# Reading a minibinder interface on a coiled-coil protein

The target is a coiled coil domain-containing protein from Mastigocoleus, and the sequence here may be a single domain of it. The site is a helical surface where charged and polar side chains are interspersed with hydrophobic ones.

Target sequence: MESKQEYQKKMEAQLQNLQTKIDEFKVKASLAKADAKDAYDEQISILNTKQHEAKLKFQEIQKSSESAWEDMKSGMENAWNDLQTSFNKATANFK

Starting minibinder, 65 residues: GPEEEAAVEAQVKGESDEEAERLMRGLLEALAQFKARKRAEGIRFDPNDDIVEFIKQAKAELLAQ

This is the structural model for those sequences.
């Protein structure tokens, strides 16, 4: 059985790793030619929204009790999967 | 003539591509240093920090060189 602290460590590492990749995507976007800039800006807006949602769910777990935190895992997993999917879609269009 | 114009355009485009590569490497290096500082401050996730403003400032500094 996974503890709250073990889950938090794992999820924080996953979020930090993905954040690094998203930041690199933002660097690429900052150097994009004018004709691709609108498409990059659209994907960045989506990624910012999904990152914010994931942060809120992670904070809910951080603030929860040891007895209540597992009820919040599905919300966190959904936010994580949504963010990862959005990132995969963003990178597929701009490789 | 037309051949000279084509050669000038190729040189200008080549210099522009090299500048873009220099900017990319400089920005990625600056970002890596920024992330290392954030990690040294603790294990925190914050997607709404000032990364966009950091990139803008770093780009401006690199272009001023």
């Amino acid at each position: 059985m996974e503890s709250k602290q073990e889950y938090q460590k794992k999820m924080e590492a996953q979020l930090q790793n993905l954040q690094t990749k998203i930041d690199e995507f933002k660097v690429k976007a900052s150097l994009a030619k004018a004709d691709a800039k609108d498409a990059y800006d659209e994907q960045i807006s989506i990624l910012n929204t999904k990152q914010h949602e994931a942060k809120l769910k992670f904070q809910e777990i951080q603030k929860s009790s040891e007895s209540a935190w597992e009820d919040m895992k599905s919300g966190m997993e959904n936010a994580w999967n949504d963010l990862q999917t959005s990132f995969n879609k963003a990178t597929a269009n701009f490789k | 003539g037309p051949e000279e114009e084509a050669a000038v355009e190729a040189q200008v485009k080549g210099e522009s591509d090299e500048e873009a590569e220099r900017l990319m490497r400089g920005l990625l290096e600056a970002l890596a240093q920024f992330k290392a500082r954030k990690r040294a401050e603790g294990i925190r996730f914050d997607p709404n920090d000032d990364i966009v403003e950091f990139i803008k400032q770093a780009k401006a500094e690199l272009l001023a060189q």

Every structure and binding effect described here is computed, and none has been measured. Each mutant is built on and compared with the parent, meaning the best design so far, and its substitutions carry forward only if it becomes the new parent. Substitutions are always in the binder, and target residues are labelled as such.

## Helices 2 and 3 and the loop between them

The starting design has no reliably modelled position on the target, so its contacts cannot be assigned. L23A shortens a leucine in helix 2 and is predicted to impair binding. The mutant cannot be placed either, so a loss of hydrophobic packing is only a guess at the cause.

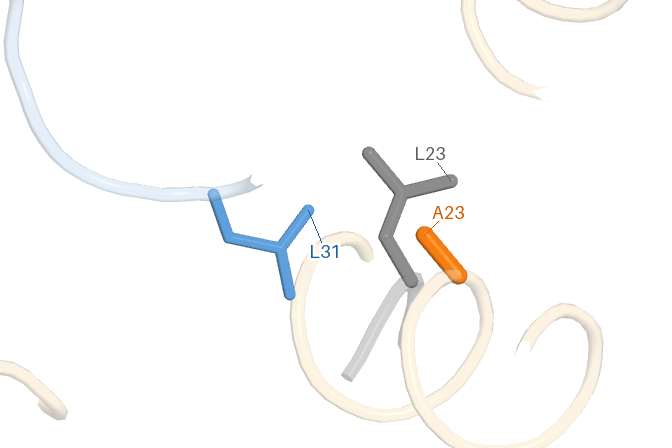
L23A near target L31, with the old side chain in gray, the new one in orange and the target residue in blue. Here and below, any dashes link polar atoms that lie close in one sampled model; a bond that most other predictions lack is treated as absent in the text.

I43R puts a charge in place of a loop isoleucine, whose contacts are likewise unknown. It comes out behind in the prediction. The binding mode stays uncertain and offers no explanation.

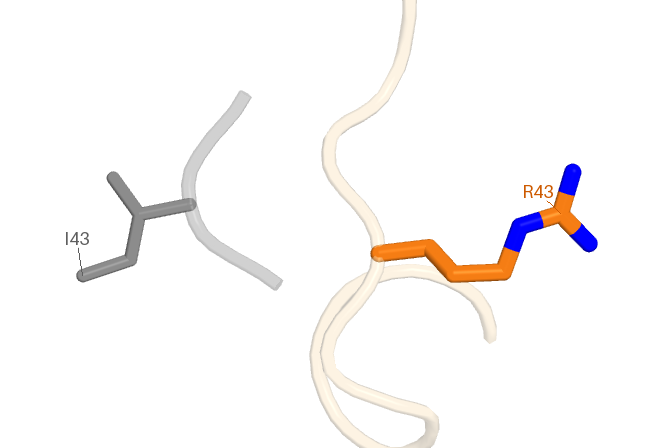
I43R, with the old binder laid onto the new pose and no target residue close enough to draw.

L28M and K35L together change helix 2, again at residues without assignable partners. The mutant is a poorer predicted binder. It has no dependable pose, and the effects of the substitutions cannot be separated.

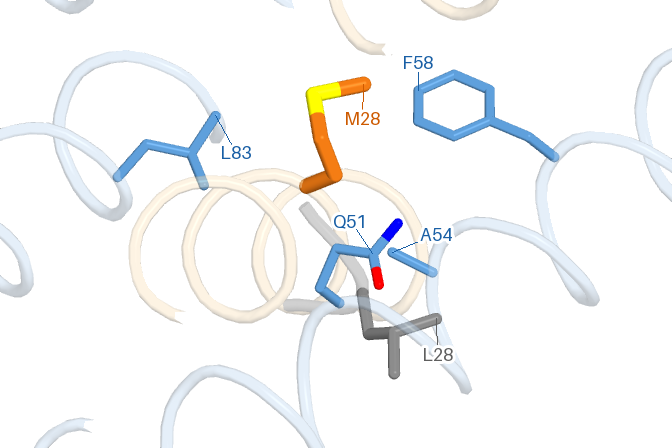
L28M with target Q51, A54, F58 and L83, the old binder laid onto the new pose.

K59S trades a helix 3 lysine of unknown contacts for a small polar residue. Predicted binding is weaker. With the complex still unresolved, no particular interaction can be blamed.

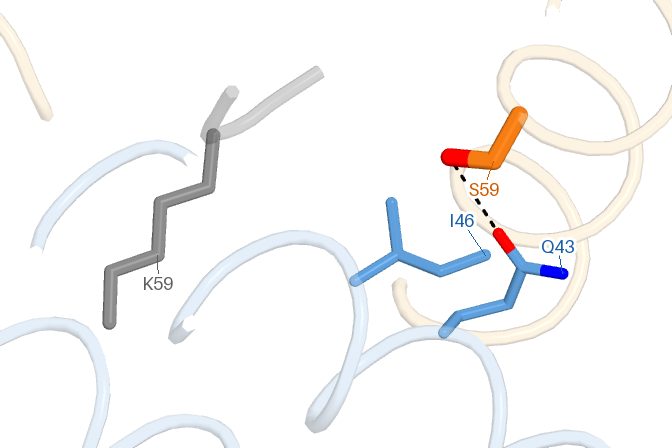
K59S with target Q43 and I46, the old binder superposed on the new pose.

D46I replaces a loop aspartate, also without defined partners, with a branched hydrophobic residue. It is predicted to improve binding greatly and becomes the parent. The binder now has a well-defined pose, in which the backbone of I46 hydrogen bonds to target Q19. Because this is a main-chain contact, the side chain probably helps indirectly. Isoleucine may favor a suitable loop shape, or removing the charge may make the loop easier to bury.

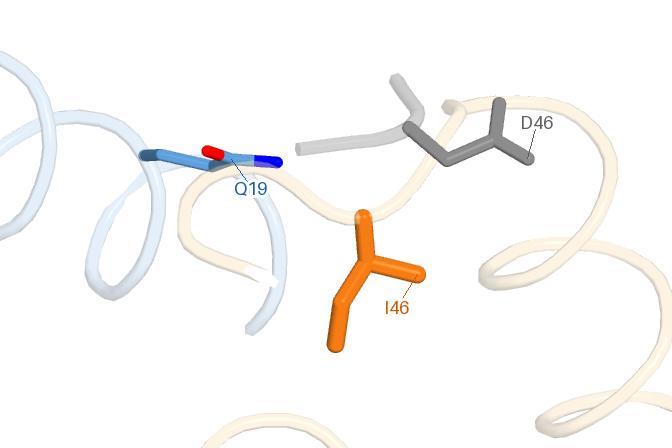
D46I beside target Q19, with the old binder laid onto the new pose.

## Around target D23 and K26

N48Y enlarges a helix 3 asparagine that hydrogen bonds to target K26 and N48 and rests against the latter. The mutant comes out far behind in the prediction. Tyrosine touches target N48, Q51 and H52 but loses the hydrogen bonds. In the binder's loop, R44 also loses its backbone bond to target Q16, and F45 leaves target E12 and L15. The ring seems to displace a neighboring part of the interface.

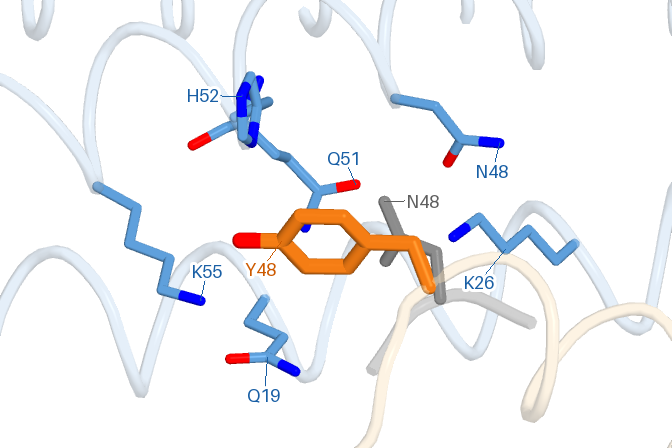
N48Y among target K26, N48, Q51 and H52.

I51R changes a helix 3 isoleucine that lies against target D23. Predicted binding is much weaker, and the binder can no longer be placed reliably. An arginine beside an aspartate looks attractive, but it may be too long for this space, and target K26 nearby could repel it.

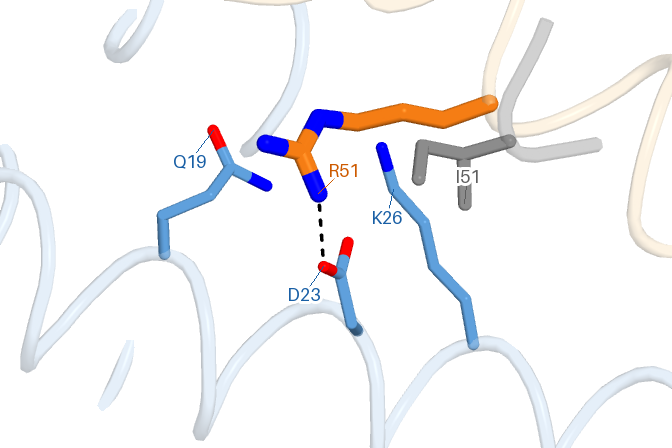
I51R with target Q19, D23 and K26.

K35G removes a helix 2 side chain that hydrogen bonds to target T20 and forms a salt bridge with target D23. This is predicted to be very harmful, and the pose becomes uncertain. Glycine can supply neither interaction and tends to destabilize helices, so both effects may contribute.

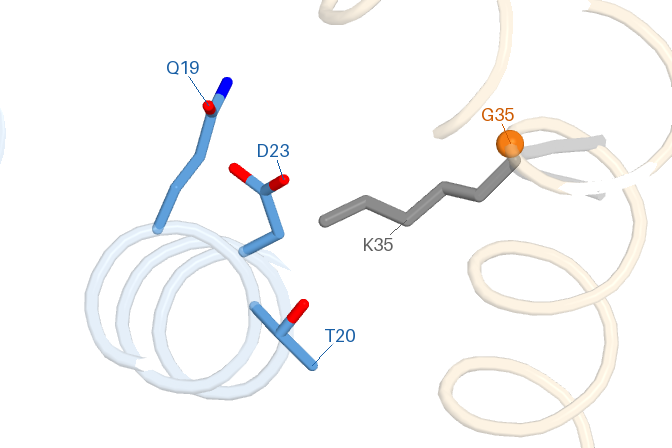
K35G with target Q19, T20 and D23, the mutant laid onto the parent's pose.

## Around target K28, S30 and L31

M24E puts an acid in helix 2, where methionine sits against target K28 and L31. The mutant is a better predicted binder and becomes the parent. Glutamate keeps that packing and adds a salt bridge to target K28. The likely advantage is that its methylene groups still cover the surface while its tip pairs with the lysine.

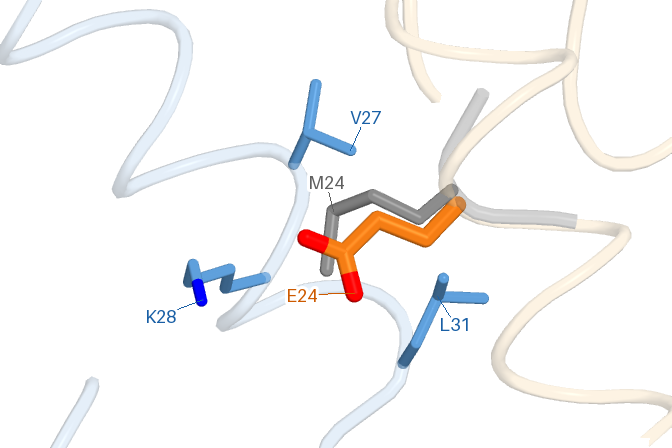
M24E beside target V27, K28 and L31.

K59Y replaces the helix 3 lysine that, in this parent, hydrogen bonds to the backbone of target S30 and touches target L31. It is predicted to impair binding severely. Tyrosine still reaches target L31, but the hydrogen bond is gone, and binder R44 stops packing against target E12. Lysine's flexible reach to the backbone is probably worth more here than aromatic surface.

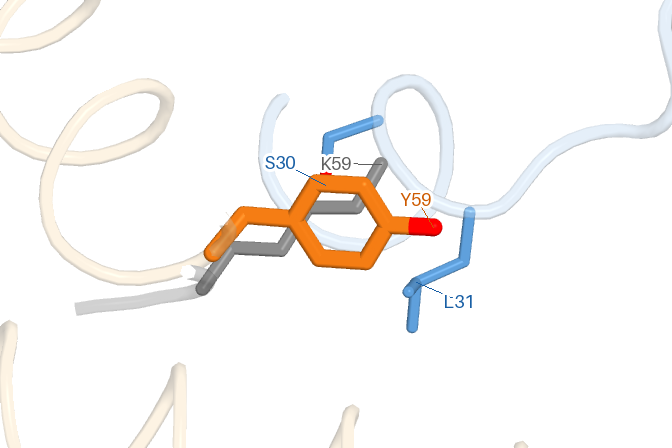
K59Y next to target S30 and L31.

## The loop and the start of helix 3

R44L and F45Y alter adjacent loop residues. R44 packs against target E12, forms a salt bridge with it, and bonds through its backbone to target Q16. F45 nestles among target E12, L15, Q16, K55 and F58. The double mutant comes out behind in the prediction. Neither new residue holds a consistent target contact, and binder I46 loses its bond to target Q19. The loop appears to disengage, though whether the lost charge or the added hydroxyl is responsible cannot be told.

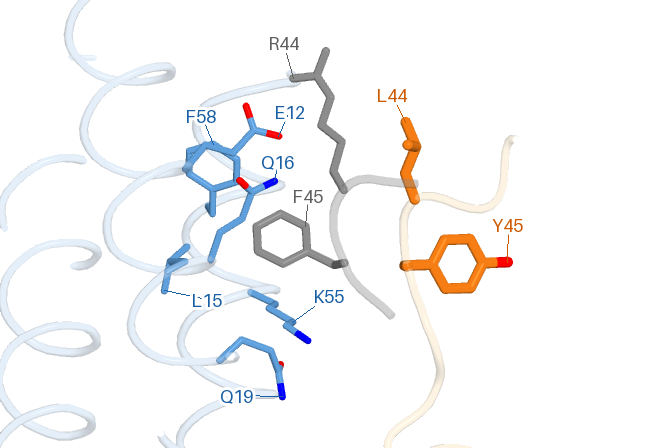
R44L and F45Y with target E12, L15, Q16, Q19, K55 and F58.

N48S shortens the binder asparagine that hydrogen bonds to target K26 and N48. The result is a far poorer predicted binder with no settled pose. Serine is probably too short to reach those partners. Since tyrosine also fares badly, the position seems to need both the size and the bonding pattern of asparagine's amide.

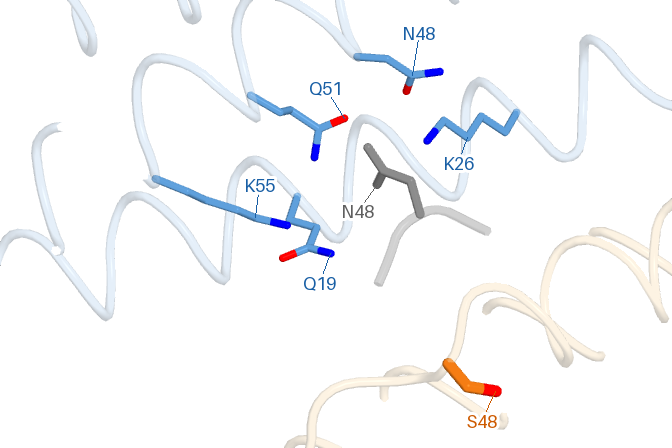
N48S with target K26, N48 and Q51, the mutant laid onto the parent's pose.

## The helical face over target D23 to V27

L28E introduces an acid where a helix 2 leucine covers target E24 and V27. Predicted binding is weaker. The glutamate still touches target V27 but brings its charge close to target E24, which suggests repulsion. Packing is also lost between binder L31 and target D23, and between binder R44 and target E12. Compare position 24, one helical turn away, where the same residue faces a lysine.

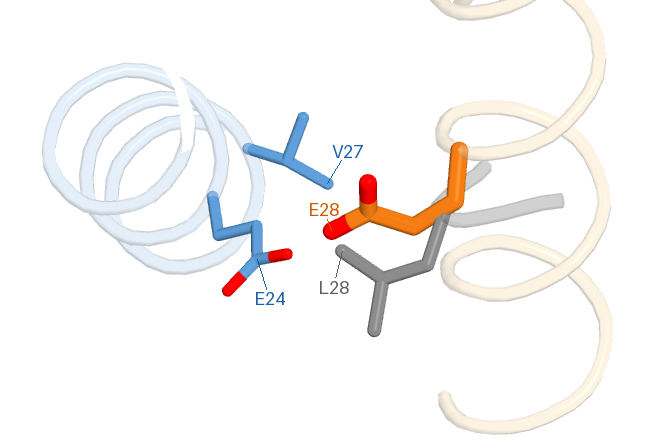
L28E facing target E24 and V27.

I51Y puts an aromatic ring in place of the isoleucine against target D23. It is predicted to be strongly harmful, and no trustworthy pose remains. Tyrosine is neutral, so bulk is a more likely problem than charge for it to share with arginine.

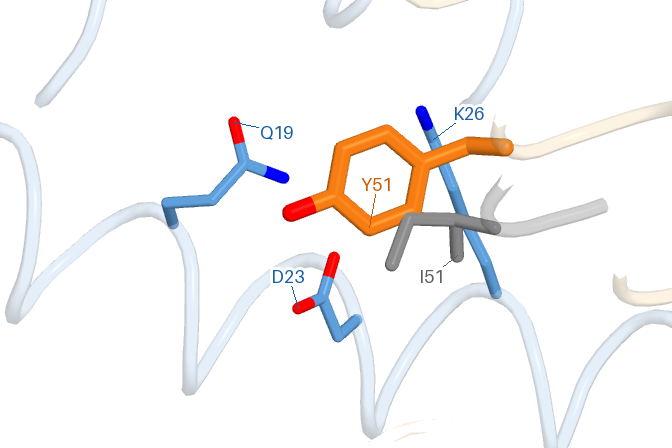
I51Y with target Q19, D23 and K26.

L31R swaps another residue resting on target D23, this one in helix 2, for arginine. The mutant falls far behind in the prediction. Its placement is too uncertain to read contacts from, but the leucine may provide close packing that a long, charged side chain cannot. A nearby acid does not guarantee a useful salt bridge.

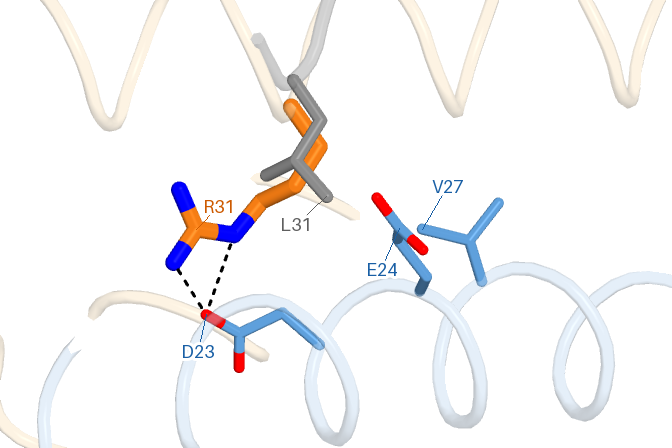
L31R near target D23, E24 and V27.

L28K gives a positive charge to the position where leucine covers target E24 and V27. It is predicted to be harmless but no real gain, so the parent stays. Lysine packs only against target E24, and binder E24 loses its salt bridge to target K28. Lysine is probably tolerated better than glutamate because it avoids repelling the target's acid, though the contacts do not show what offsets its losses.

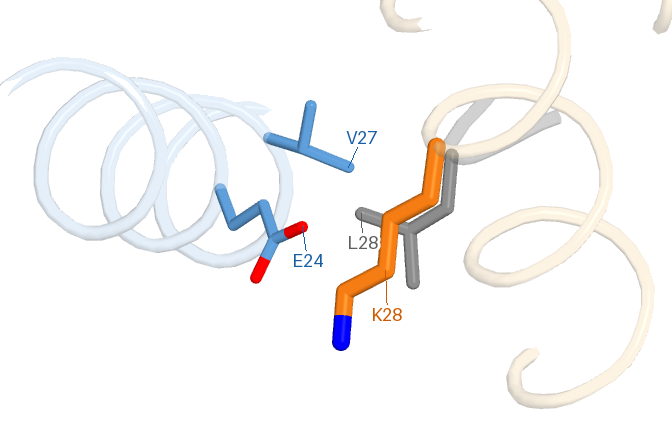
L28K facing target E24 and V27.

E15L and I51V come together. E15, in the loop after helix 1, has no persistent target contact, while I51 lies against target D23. The pair is predicted to improve binding, and this mutant becomes the parent. Binder L15 also makes no lasting contact, and V51 keeps the packing on target D23. Binder L31 gains contact with target E24, while R44 and K59 stop packing against target E12 and L31, respectively. Valine may fit a tight space better, or leucine may influence the binder's own fold. Neither is tested alone, so neither gets the credit.

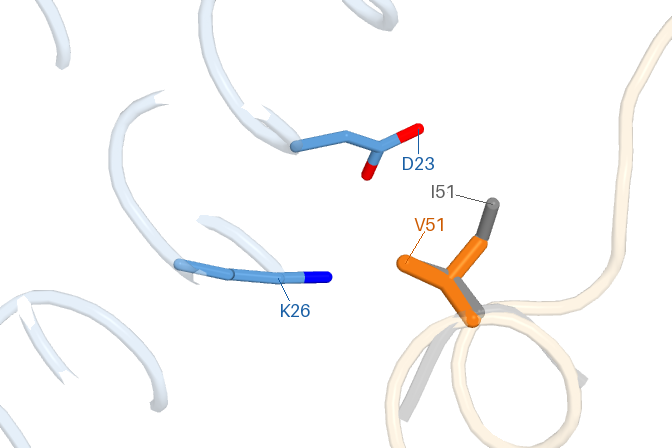
I51V beside target D23 and K26.

I55L changes the branching of a helix 3 residue seated on target K26 and V27. The mutant is a poorer predicted binder. Leucine keeps the same partners and binder K35 gains packing on target D23, but binder N48 no longer packs against target N48. A small shift in how the helix sits could be responsible, although these contacts do not clearly explain the result.

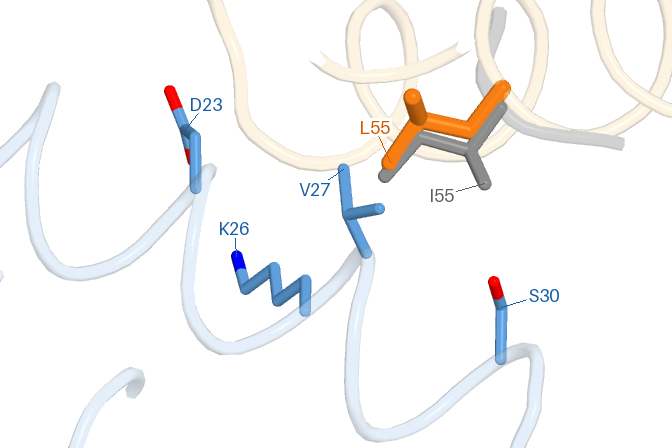
I55L with target D23, K26, V27 and S30.

V51Y enlarges the valine that now touches target D23. Predicted binding is much weaker. Tyrosine reaches target Q19 as well as D23, but helix 2 pays for it. Binder E24 trades its salt bridge with target K28 for simple packing, binder L31 leaves target E24, and K35 stops packing on target T20. As with the other large residues here, the likely cause is a side chain that wedges the interface out of position.

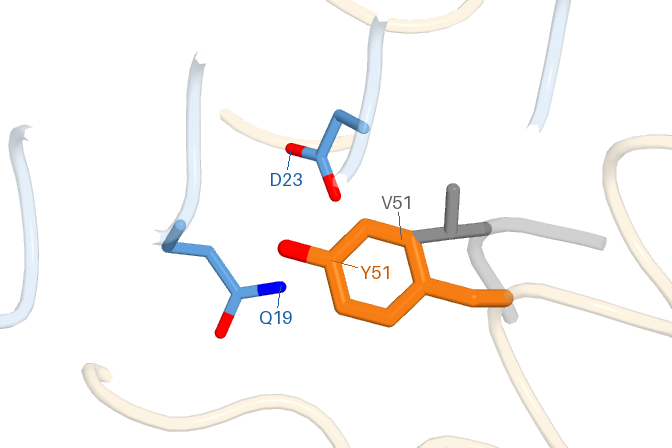
V51Y with target Q19 and D23.

## What this target wants from a binder

The best design overall carries E15L, M24E, D46I and I51V. It is a far better predicted binder than the start, and its interface is modelled with confidence.

Its sequence: GPEEEAAVEAQVKGLSDEEAERLERGLLEALAQFKARKRAEGIRFIPNDDVVEFIKQAKAELLAQ

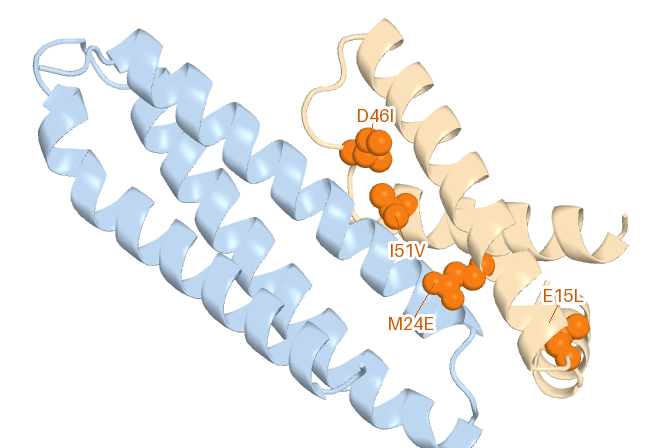
The whole final complex, with the target in pale blue, the binder in pale orange and the side chains that differ from the start as orange spheres.

The predictions favor an aliphatic binder face, made of V12, L23, L27, L28, L31, V51 and I55, lying over target V27 and L31 and the side chains of target D23, E24 and K26. V12 and L27 are not varied, so their role rests on modelled contacts alone. Binder position 51 does best with a compact, branched residue, valine or isoleucine. Position 55 prefers isoleucine to leucine, and position 28 accepts leucine or lysine.

Around that face, they favor polar side chains matched to specific partners: binder E24 to target K28, binder K35 to target D23, binder N48 to target K26, N48 and Q51, and binder K59 to the backbone of target S30. In the binder's loop, they favor keeping R44 and F45 together over the patch around target E12 and F58, with isoleucine rather than aspartate at position 46.

The changes to avoid in the binder, by these predictions, are large residues at 51, arginine at 31, an acid at 28, and replacements at 35, 48 or 59 that give up the polar contacts made there.